The target is a phage tail assembly chaperone-like domain-containing protein from Pseudomonas.

Target sequence: MFAKWIEEDGRFAFELTDNGGIEISDDEHAALFEPHQMVKIIGRGVDGRPELQDPPQPTADELAAIERTWRDNQLSLTDGVVTRHRDELEDGSETTLTATQYAELQTYRRVLRGWPESGEFPLKEHRPVAPSWLAIQSQ

Starting minibinder: SVIKEAKEILKIPDLSDEEIIILTKFQIELYKMIKSGGLSGDERAEVIYLIHEIRKKIYIYKWRNQ

Computed backbone of the complex, before any changes:
């Protein structure tokens, strides 16, 4: 088994035939992939060999991507609620939301749109908080 | 297949507790596929890549929820 470091990918490629990498035993290869090590990464050791390492902390960009996707999903999930309320008003029907609830929803959506520009971004603990009544509709 | 399902879950940036539990189980199944020795070279490379991605996602999840 041959382990070659791929600079572009920041990880090892493993091949049965010589790929220009370091030869490792089948037992060494199996040990790198054992499930009880599932929170370790396979990194490059000081000797150039693959070894299990503690992962680096997540980058600011990785955390920001998660928070932007969460924010976009919250806006997407609430788009239908907004449209339904407006359709009910136009039809003269009894609305599902009260006027107060609709105003709270619009405030939540405005705060969501500004989340990436908040001084607390991308801290998950400081995500905009949905109105309590919205939890049923956001599931 | 485990491979197809793992790829779909890995596309989700903000994984839930349930999705992490599923990925943990998938890593075990992917490891068994490597040990069984029935994979082509391309299949083996894909499975190794998926295990790497699963480990990274589980780590980010645990880091954010400490």
């Amino acid at each position: 088994m041959f382990a070659k470091w791929i600079e572009e990918d920041g990880r090892f490629a493993f091949e049965l035939t010589d790929n220009g990498g370091i030869e490792i035993s089948d037992d060494e290869h199996a040990a790198l992939f054992e499930p009880h090590q599932m929170v370790k990464i396979i990194g490059r050791g000081v000797d150039g060999r693959p070894e299990l390492q503690d992962p680096p902390q997540p980058t600011a960009d990785e955390l920001a991507a998660i928070e932007r996707t969460w924010r976009d999903n919250q806006l997407s999930l609430t788009d239908g609620v907004v449209t339904r309320h407006r359709d009910e008003l136009e039809d003269g029907s009894e609305t599902t939301l009260t006027a107060t609830q609709y105003a709270e929803l619009q405030t939540y959506r405005r705060v969501l749109r500004g989340w990436p520009e908040s001084g607390e971004f991308p801290l998950k603990e400081h995500r905009p908080v949905a109105p309590s009544w919205l939890a049923i509709q956001s599931q | 297949s485990v491979i197809k399902e793992a790829k779909e879950i890995l596309k989700i940036p903000d994984l839930s507790d349930e999705e992490i539990i599923i990925l943990t189980k998938f890593q075990i199944e992917l490891y068994k596929m490597i040990k069984s020795g029935g994979l082509s070279g391309d299949e083996r490379a894909e499975v190794i890549y998926l295990i790497h991605e699963i480990r990274k996602k589980i780590y980010i999840y645990k880091w954010r929820n400490q």

Every structure and outcome here comes from a prediction model, so effects on binding are plausible guesses, not measurements.

## Mutant 1: P13V and D14E

Mutating these two residues in the binder's loop leaves the ranking about level. V13 keeps the proline's contact with target T69 and adds I66. The longer E14 keeps the salt bridge to target R127 and also reaches K124. The extra contacts bring no predicted benefit, so the starting design remains the current lead.

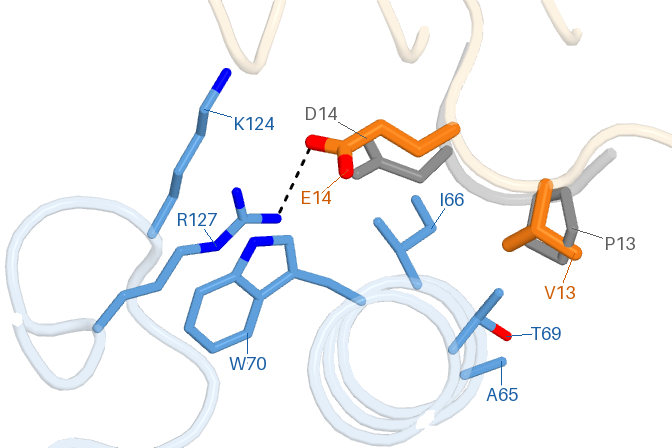
P13V and D14E near target I66, T69, K124 and R127, with old side chains in gray, new ones in orange and target residues in blue. Only one of the repeated predictions is pictured each time, with dashes for its possible hydrogen bonds; some don't hold up in repeat predictions, and the text doesn't count them.

## Mutant 2: K56G and R64K

This pair in helix 3 is a large predicted loss. In the current lead, K56 only grazes target E62, while R64 lies against target L63 and K124 and forms a salt bridge with E67. The mutant cannot be placed reliably on the target. Glycine may weaken the helix, and lysine lacks arginine's broad hydrogen-bonding head, so either could be responsible.

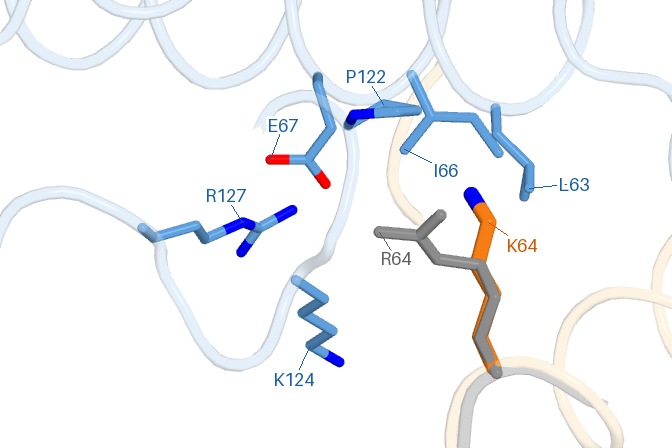
R64K, laid onto the earlier design's pose, near target L63, E67 and K124.

## Mutant 3: P13K

With P13K alone, the design ranks far lower. The loop proline rests against target T69, and with lysine there the model finds no convincing binding arrangement. Valine was tolerated in mutant 1, so proline itself seems dispensable. More likely, a long, charged side chain is a poor match for the surface around target I66 and T69.

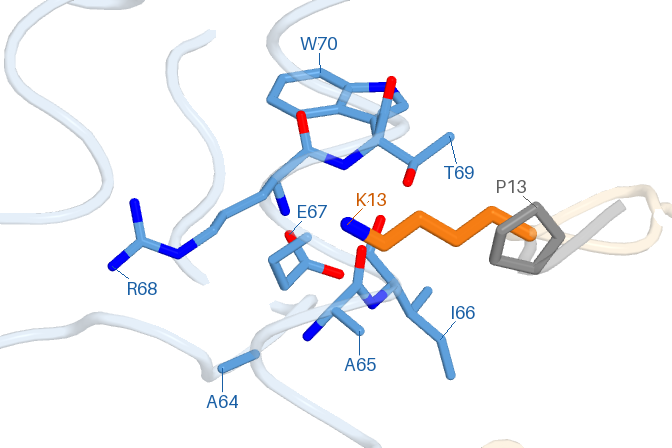
P13K, laid onto the earlier design's pose, near target I66, T69 and W70.

## Mutant 4: I34L

I34L, in helix 2, ranks higher and becomes the current lead. Isoleucine only skims H29 and F33 on a target helix, whereas leucine settles against both. Leucine branches one carbon farther from the backbone, which probably puts the same greasy bulk where the rings can meet it. Elsewhere, binder Y59 trades its contacts with target P56 for one with I41.

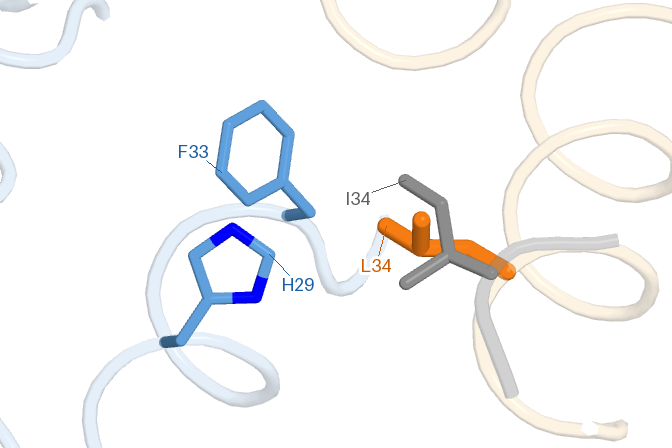
I34L beside target H29 and F33.

## Mutant 5: Y49W

Y49W, in helix 3, makes no real difference to the ranking. Both rings make only glancing contact with target R11, so the larger one apparently finds nothing more to grip. Binder Y59 swings back from target I41 to P56. The current lead keeps Y49.

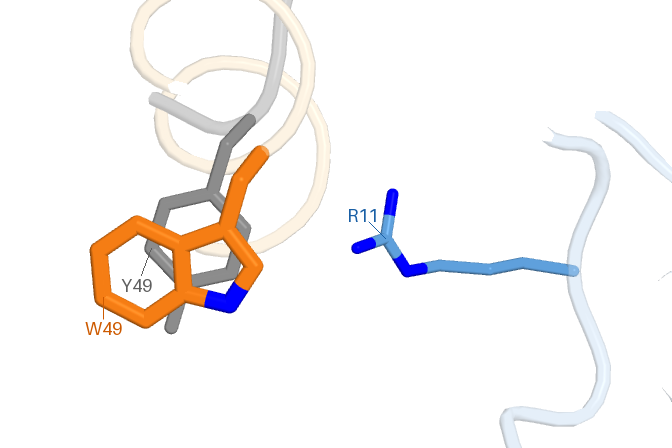
Y49W beside target R11.

## Mutant 6: I51M and Y59H

These two helix 3 mutations give a predicted loss and are dropped. M51 touches target F33, just as isoleucine does. H59 keeps target P55 and hydrogen-bonds to the P56 backbone, but gives up the tyrosine's contacts with V39 and I41. Binder R55 also loses its hydrogen bonds to the backbone of target F33 and E34, gaining one to K40. That rearrangement may be the cost, though it cannot be assigned to either mutation.

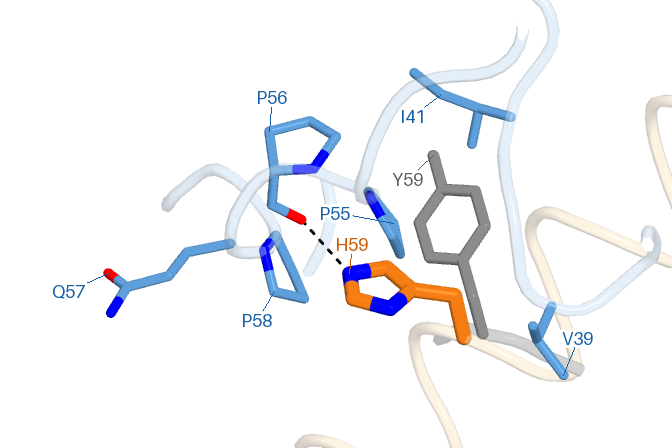
Y59H among target V39, I41, P55 and P56.

## Mutant 7: D14W and R44T

The design falls far down the ranking with D14W in the loop and R44T in helix 3. W14 exchanges the salt bridge to target R127 for contacts with T69, W70 and N73. The short T44 loses the arginine's contact with target M1 and its hydrogen bond to H29. The whole binder shifts, and its P13 leaves target T69. Either the added bulk or the lost polar links could explain the move.

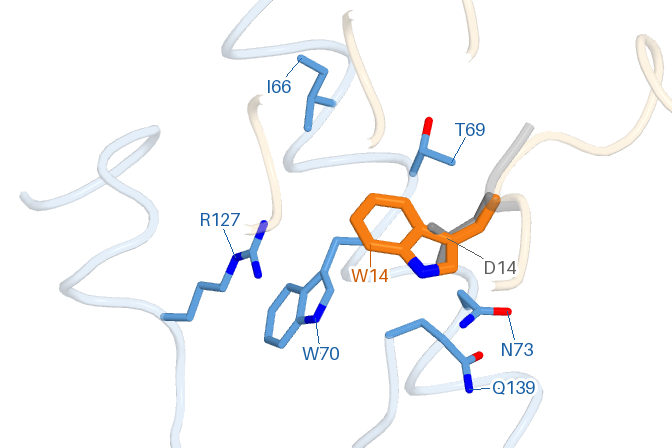
D14W near target T69, W70, N73 and R127, with the old binder laid onto the new pose.

## Mutant 8: Y31S and R55L

Combining Y31S in helix 2 with R55L in helix 3 brings a large predicted loss. In the current lead, Y31 spreads across target A30, F33, E34 and P35, and R55 hydrogen-bonds to the backbone of target L32, F33 and E34. Serine is too small to cover that surface, and leucine's side chain cannot donate hydrogen bonds. With both changed, no dependable complex emerges.

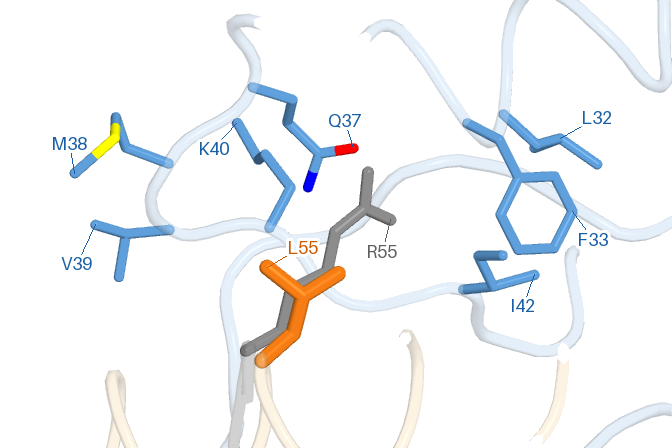
R55L near target L32, F33 and M38.

## Mutant 9: H52M and R64K

This helix 3 pair ranks much lower. M52 leaves the histidine's partner, target R11, for F33 and I42. K64 retains the salt bridge to target E67 but loses the arginine's contacts with L63 and K124 and its hydrogen bond to the P122 backbone. Both mutants carrying R64K fare badly, which suggests that charge alone is not enough here, although each includes a second mutation.

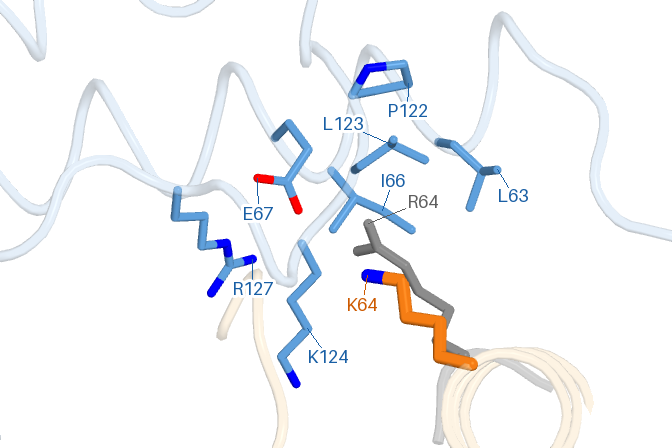
R64K near target L63, E67, P122 and K124.

## Mutant 10: T24M and Q27H

Together, T24M and Q27H in helix 2 deliver a predicted gain, and both join the current lead. T24 has no consistent partner in the previous lead, but the longer methionine reaches M38 in a target loop. H27 keeps the glutamine's contact with target P35 and adds M38. Binder R55 and I58 now meet M38 too. Enclosing this hydrophobic side chain is a plausible source of the gain, though neither mutation is tested alone.

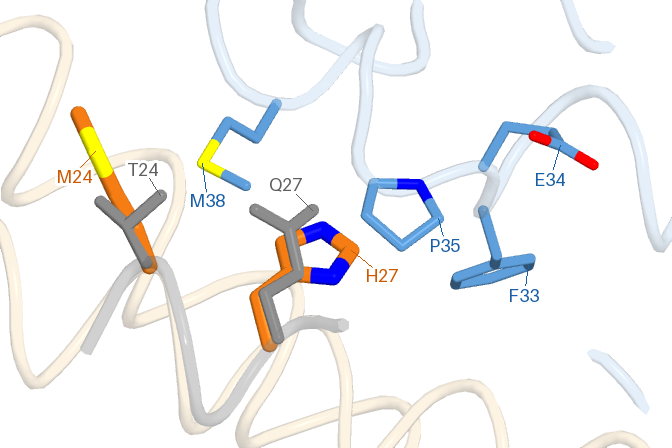
T24M and Q27H around target P35 and M38.

## Mutant 11: R55A and I58L

R55A with I58L, both in helix 3, is a steep predicted loss. In the current lead both positions touch target M38, and R55 also bonds to the target backbone from L32 to E34. The mutant's placement is too uncertain to interpret. Alanine removes those hydrogen bonds, making it the likelier culprit, but I58L may contribute.

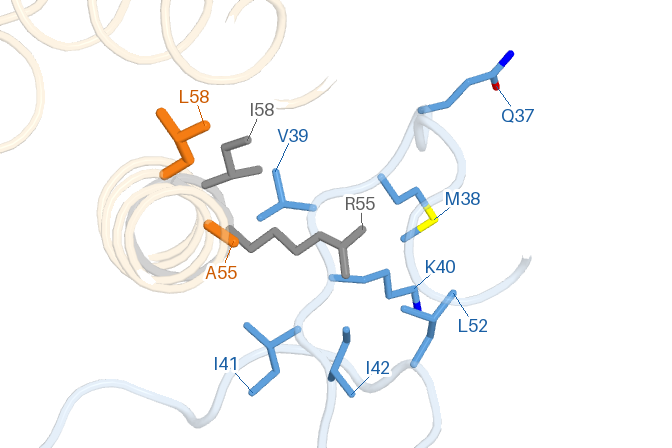
R55A and I58L near target M38, V39 and K40.

## Mutant 12: H52Q

H52Q, in helix 3, leaves the ranking essentially unchanged. Glutamine lies against target R11 as histidine does, and the neighboring binder E53 picks up a salt bridge to that arginine. Polar side chains of similar size seem interchangeable here. The current lead keeps H52.

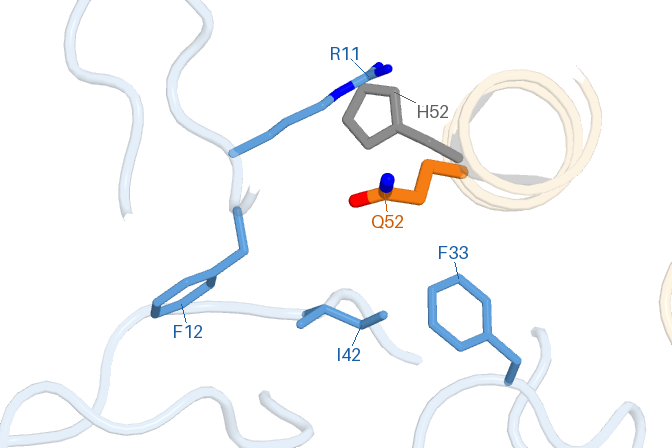
H52Q near target R11, F12 and I42.

## Mutant 13: H27I

The single helix 2 mutation H27I ranks far lower. Histidine sits against target P35 and M38, while the isoleucine version has no trustworthy docked structure. Those partners are nonpolar, but greasiness evidently is not enough. Glutamine and histidine both work here, so the site may prefer a polar tip, or dislike branching next to the backbone.

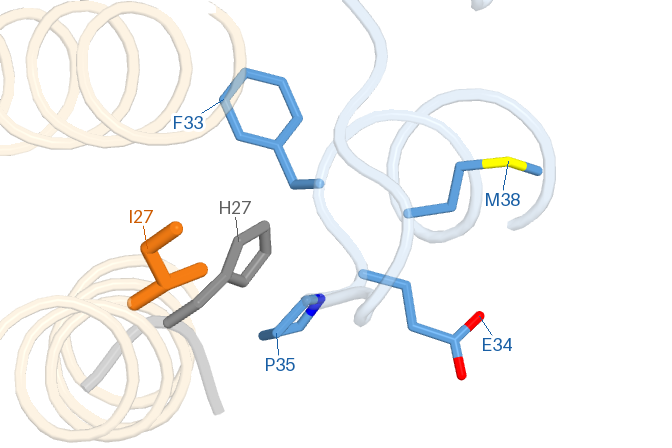
H27I beside target P35 and M38.

## Mutant 14: R55L

On its own, R55L in helix 3 is a large predicted loss. The model no longer settles on a way to dock the binder. Leucine could in principle supply a greasy contact with target M38, but it cannot replace arginine's hydrogen bonds to the backbone of L32, F33 and E34. Carbonyls at the end of a target helix suit a positive hydrogen-bond donor, so R55 probably serves as an anchor. Its removal could be enough to explain mutants 8 and 11.

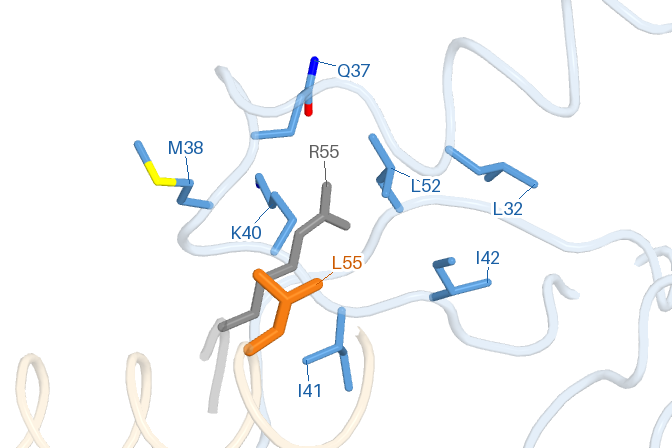
R55L near target L32, M38 and K40.

## Mutant 15: P13V and I48A

P13V in the loop and I48A in helix 3 lift the design in the ranking, making it the current lead. Proline touches target T69 and W70, whereas valine lies along A65, I66 and T69. Binder D14 and R64 also gain contact with I66. The smaller A48 keeps target F33 but loses F14. Better packing around I66 may help, yet P13V brought no gain alongside D14E in mutant 1, so trimming position 48 may matter as well.

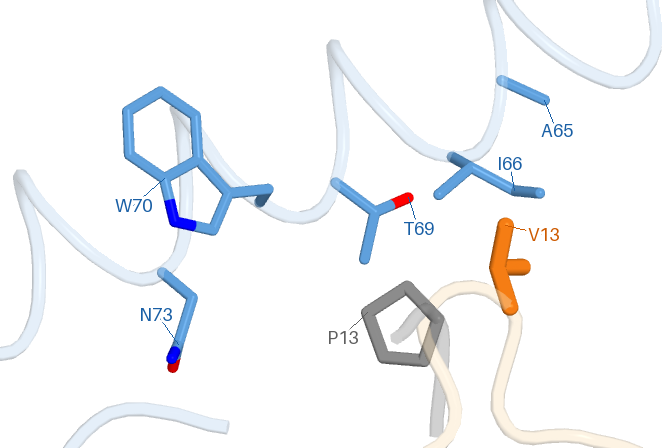
P13V against target A65, I66 and T69.

## Mutant 16: L15S, R55I and W63F

With L15S in the loop and R55I and W63F in helix 3, the design ranks far lower. S15 loses a marginal contact with target Q139. F63 keeps target Q57 and P58 but, unlike tryptophan, misses L63. I55 gives up the backbone hydrogen bonds and the contacts with target F33 and M38, merely brushing V39, K40 and I41. Given mutant 14, losing R55 is the main suspect.

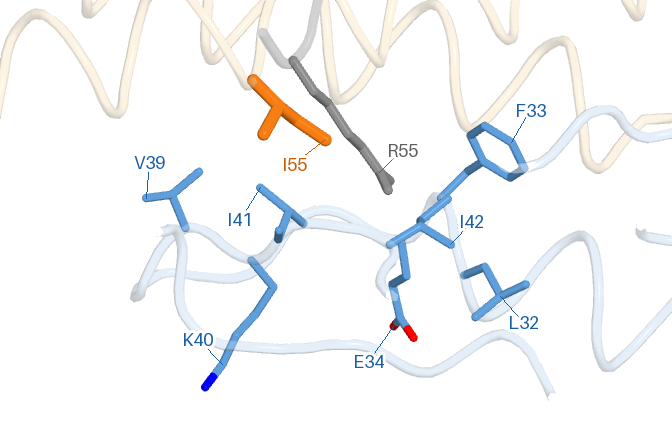
R55I near target L32, F33, E34, V39, K40 and I41.

## Mutant 17: V13I, H52Q and K62N

V13I in the loop, with H52Q and K62N in helix 3, yields a predicted gain and takes over as the current lead. I13 brings more hydrophobic bulk to the same target residues, A65, I66 and T69. Q52 leaves target R11 to touch I42 and hydrogen-bond to the backbone of F12, on a strand. N62 largely lets go of target V39, and binder A48 now reaches target F14. H52Q alone was neutral in mutant 12, without this hydrogen bond, so any benefit from it seems to depend on context.

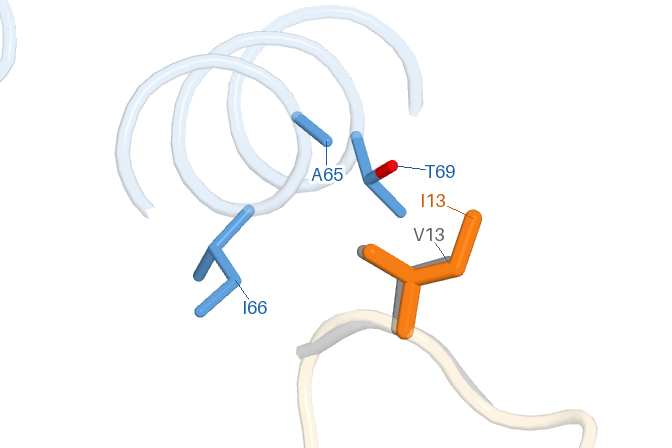
V13I against target A65, I66 and T69.

## Mutant 18: Y59H

The ranking holds roughly steady with Y59H in helix 3. Tyrosine contacts target I41, P55 and P56. Histidine keeps P55, adds P58 and hydrogen-bonds to the P56 backbone, apparently an even trade. This hints that the loss in mutant 6 came from I51M or from the combination, though the lead has changed since then. Y59 stays.

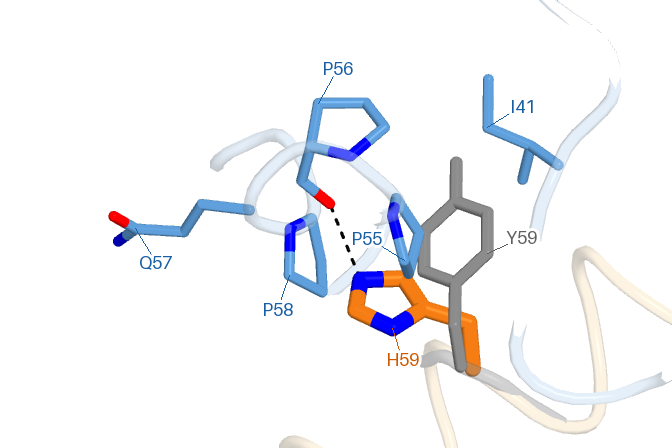
Y59H among target I41, P55, P56 and P58.

## Mutant 19: D14S, A48Q and Q52Y

D14S in the loop, with A48Q and Q52Y in helix 3, ranks lower and is set aside. S14 keeps target T69 but loses I66. Q48 retains target F14 and F33 while adding hydrogen bonds to H29 and the F14 backbone. Y52 gives up the F12 backbone bond and the I42 contact to lie against target R11. The new hydrogen bonds may not repay the cost of burying a polar group beside aromatic rings, but any of the three mutations could contribute.

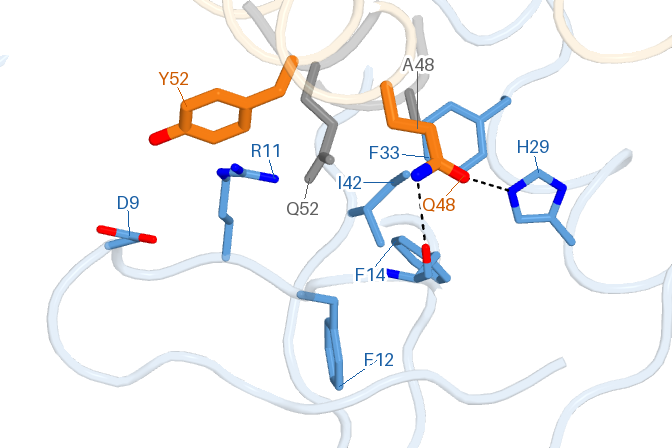
A48Q and Q52Y near target R11, F12, F14, H29 and F33.

## What the target wants

The best design is mutant 17, which ranks far above the start and has a confidently predicted interface. It carries P13I, T24M, Q27H, I34L, I48A, H52Q and K62N.

Final sequence: SVIKEAKEILKIIDLSDEEIIILMKFHIELYKMLKSGGLSGDERAEVAYLIQEIRKKIYIYNWRNQ

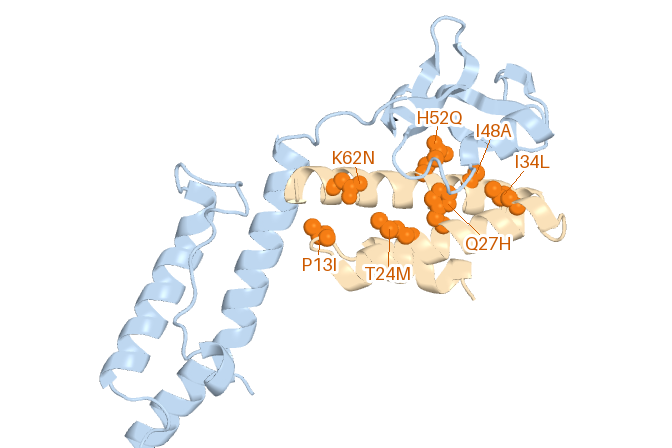
The final complex, with the target in pale blue, the binder in pale orange and side chains that differ from the start as orange spheres.

Above all, the predictions favor arginine at binder position 55, bonded to the target backbone from L32 to E34. Every mutant that replaces it with a nonpolar residue is a large predicted loss.

Around that anchor, they favor well-fitted nonpolar contacts. Binder Y31, L34, A48 and I51 surround target F33, with leucine preferred to isoleucine at 34. Binder M24, H27 and I58 gather around target M38. In the binder's loop, valine or isoleucine at 13 suits target A65, I66 and T69.

Along helix 3, the best design uses polar Q52 to meet the target's strand backbone, a tyrosine at 59 (histidine does about as well) and W63 by the target's P55 to P58 loop, and R64 against target E67. The evidence for keeping binder Y31, W63 and R64 comes only from combined mutations, so it is less certain.

The predictions argue clearly against lysine at 13 and isoleucine at 27, and more tentatively against lysine at 64. Extra bulk at 49 earns nothing, and added salt bridges or hydrogen bonds do not by themselves improve predicted binding.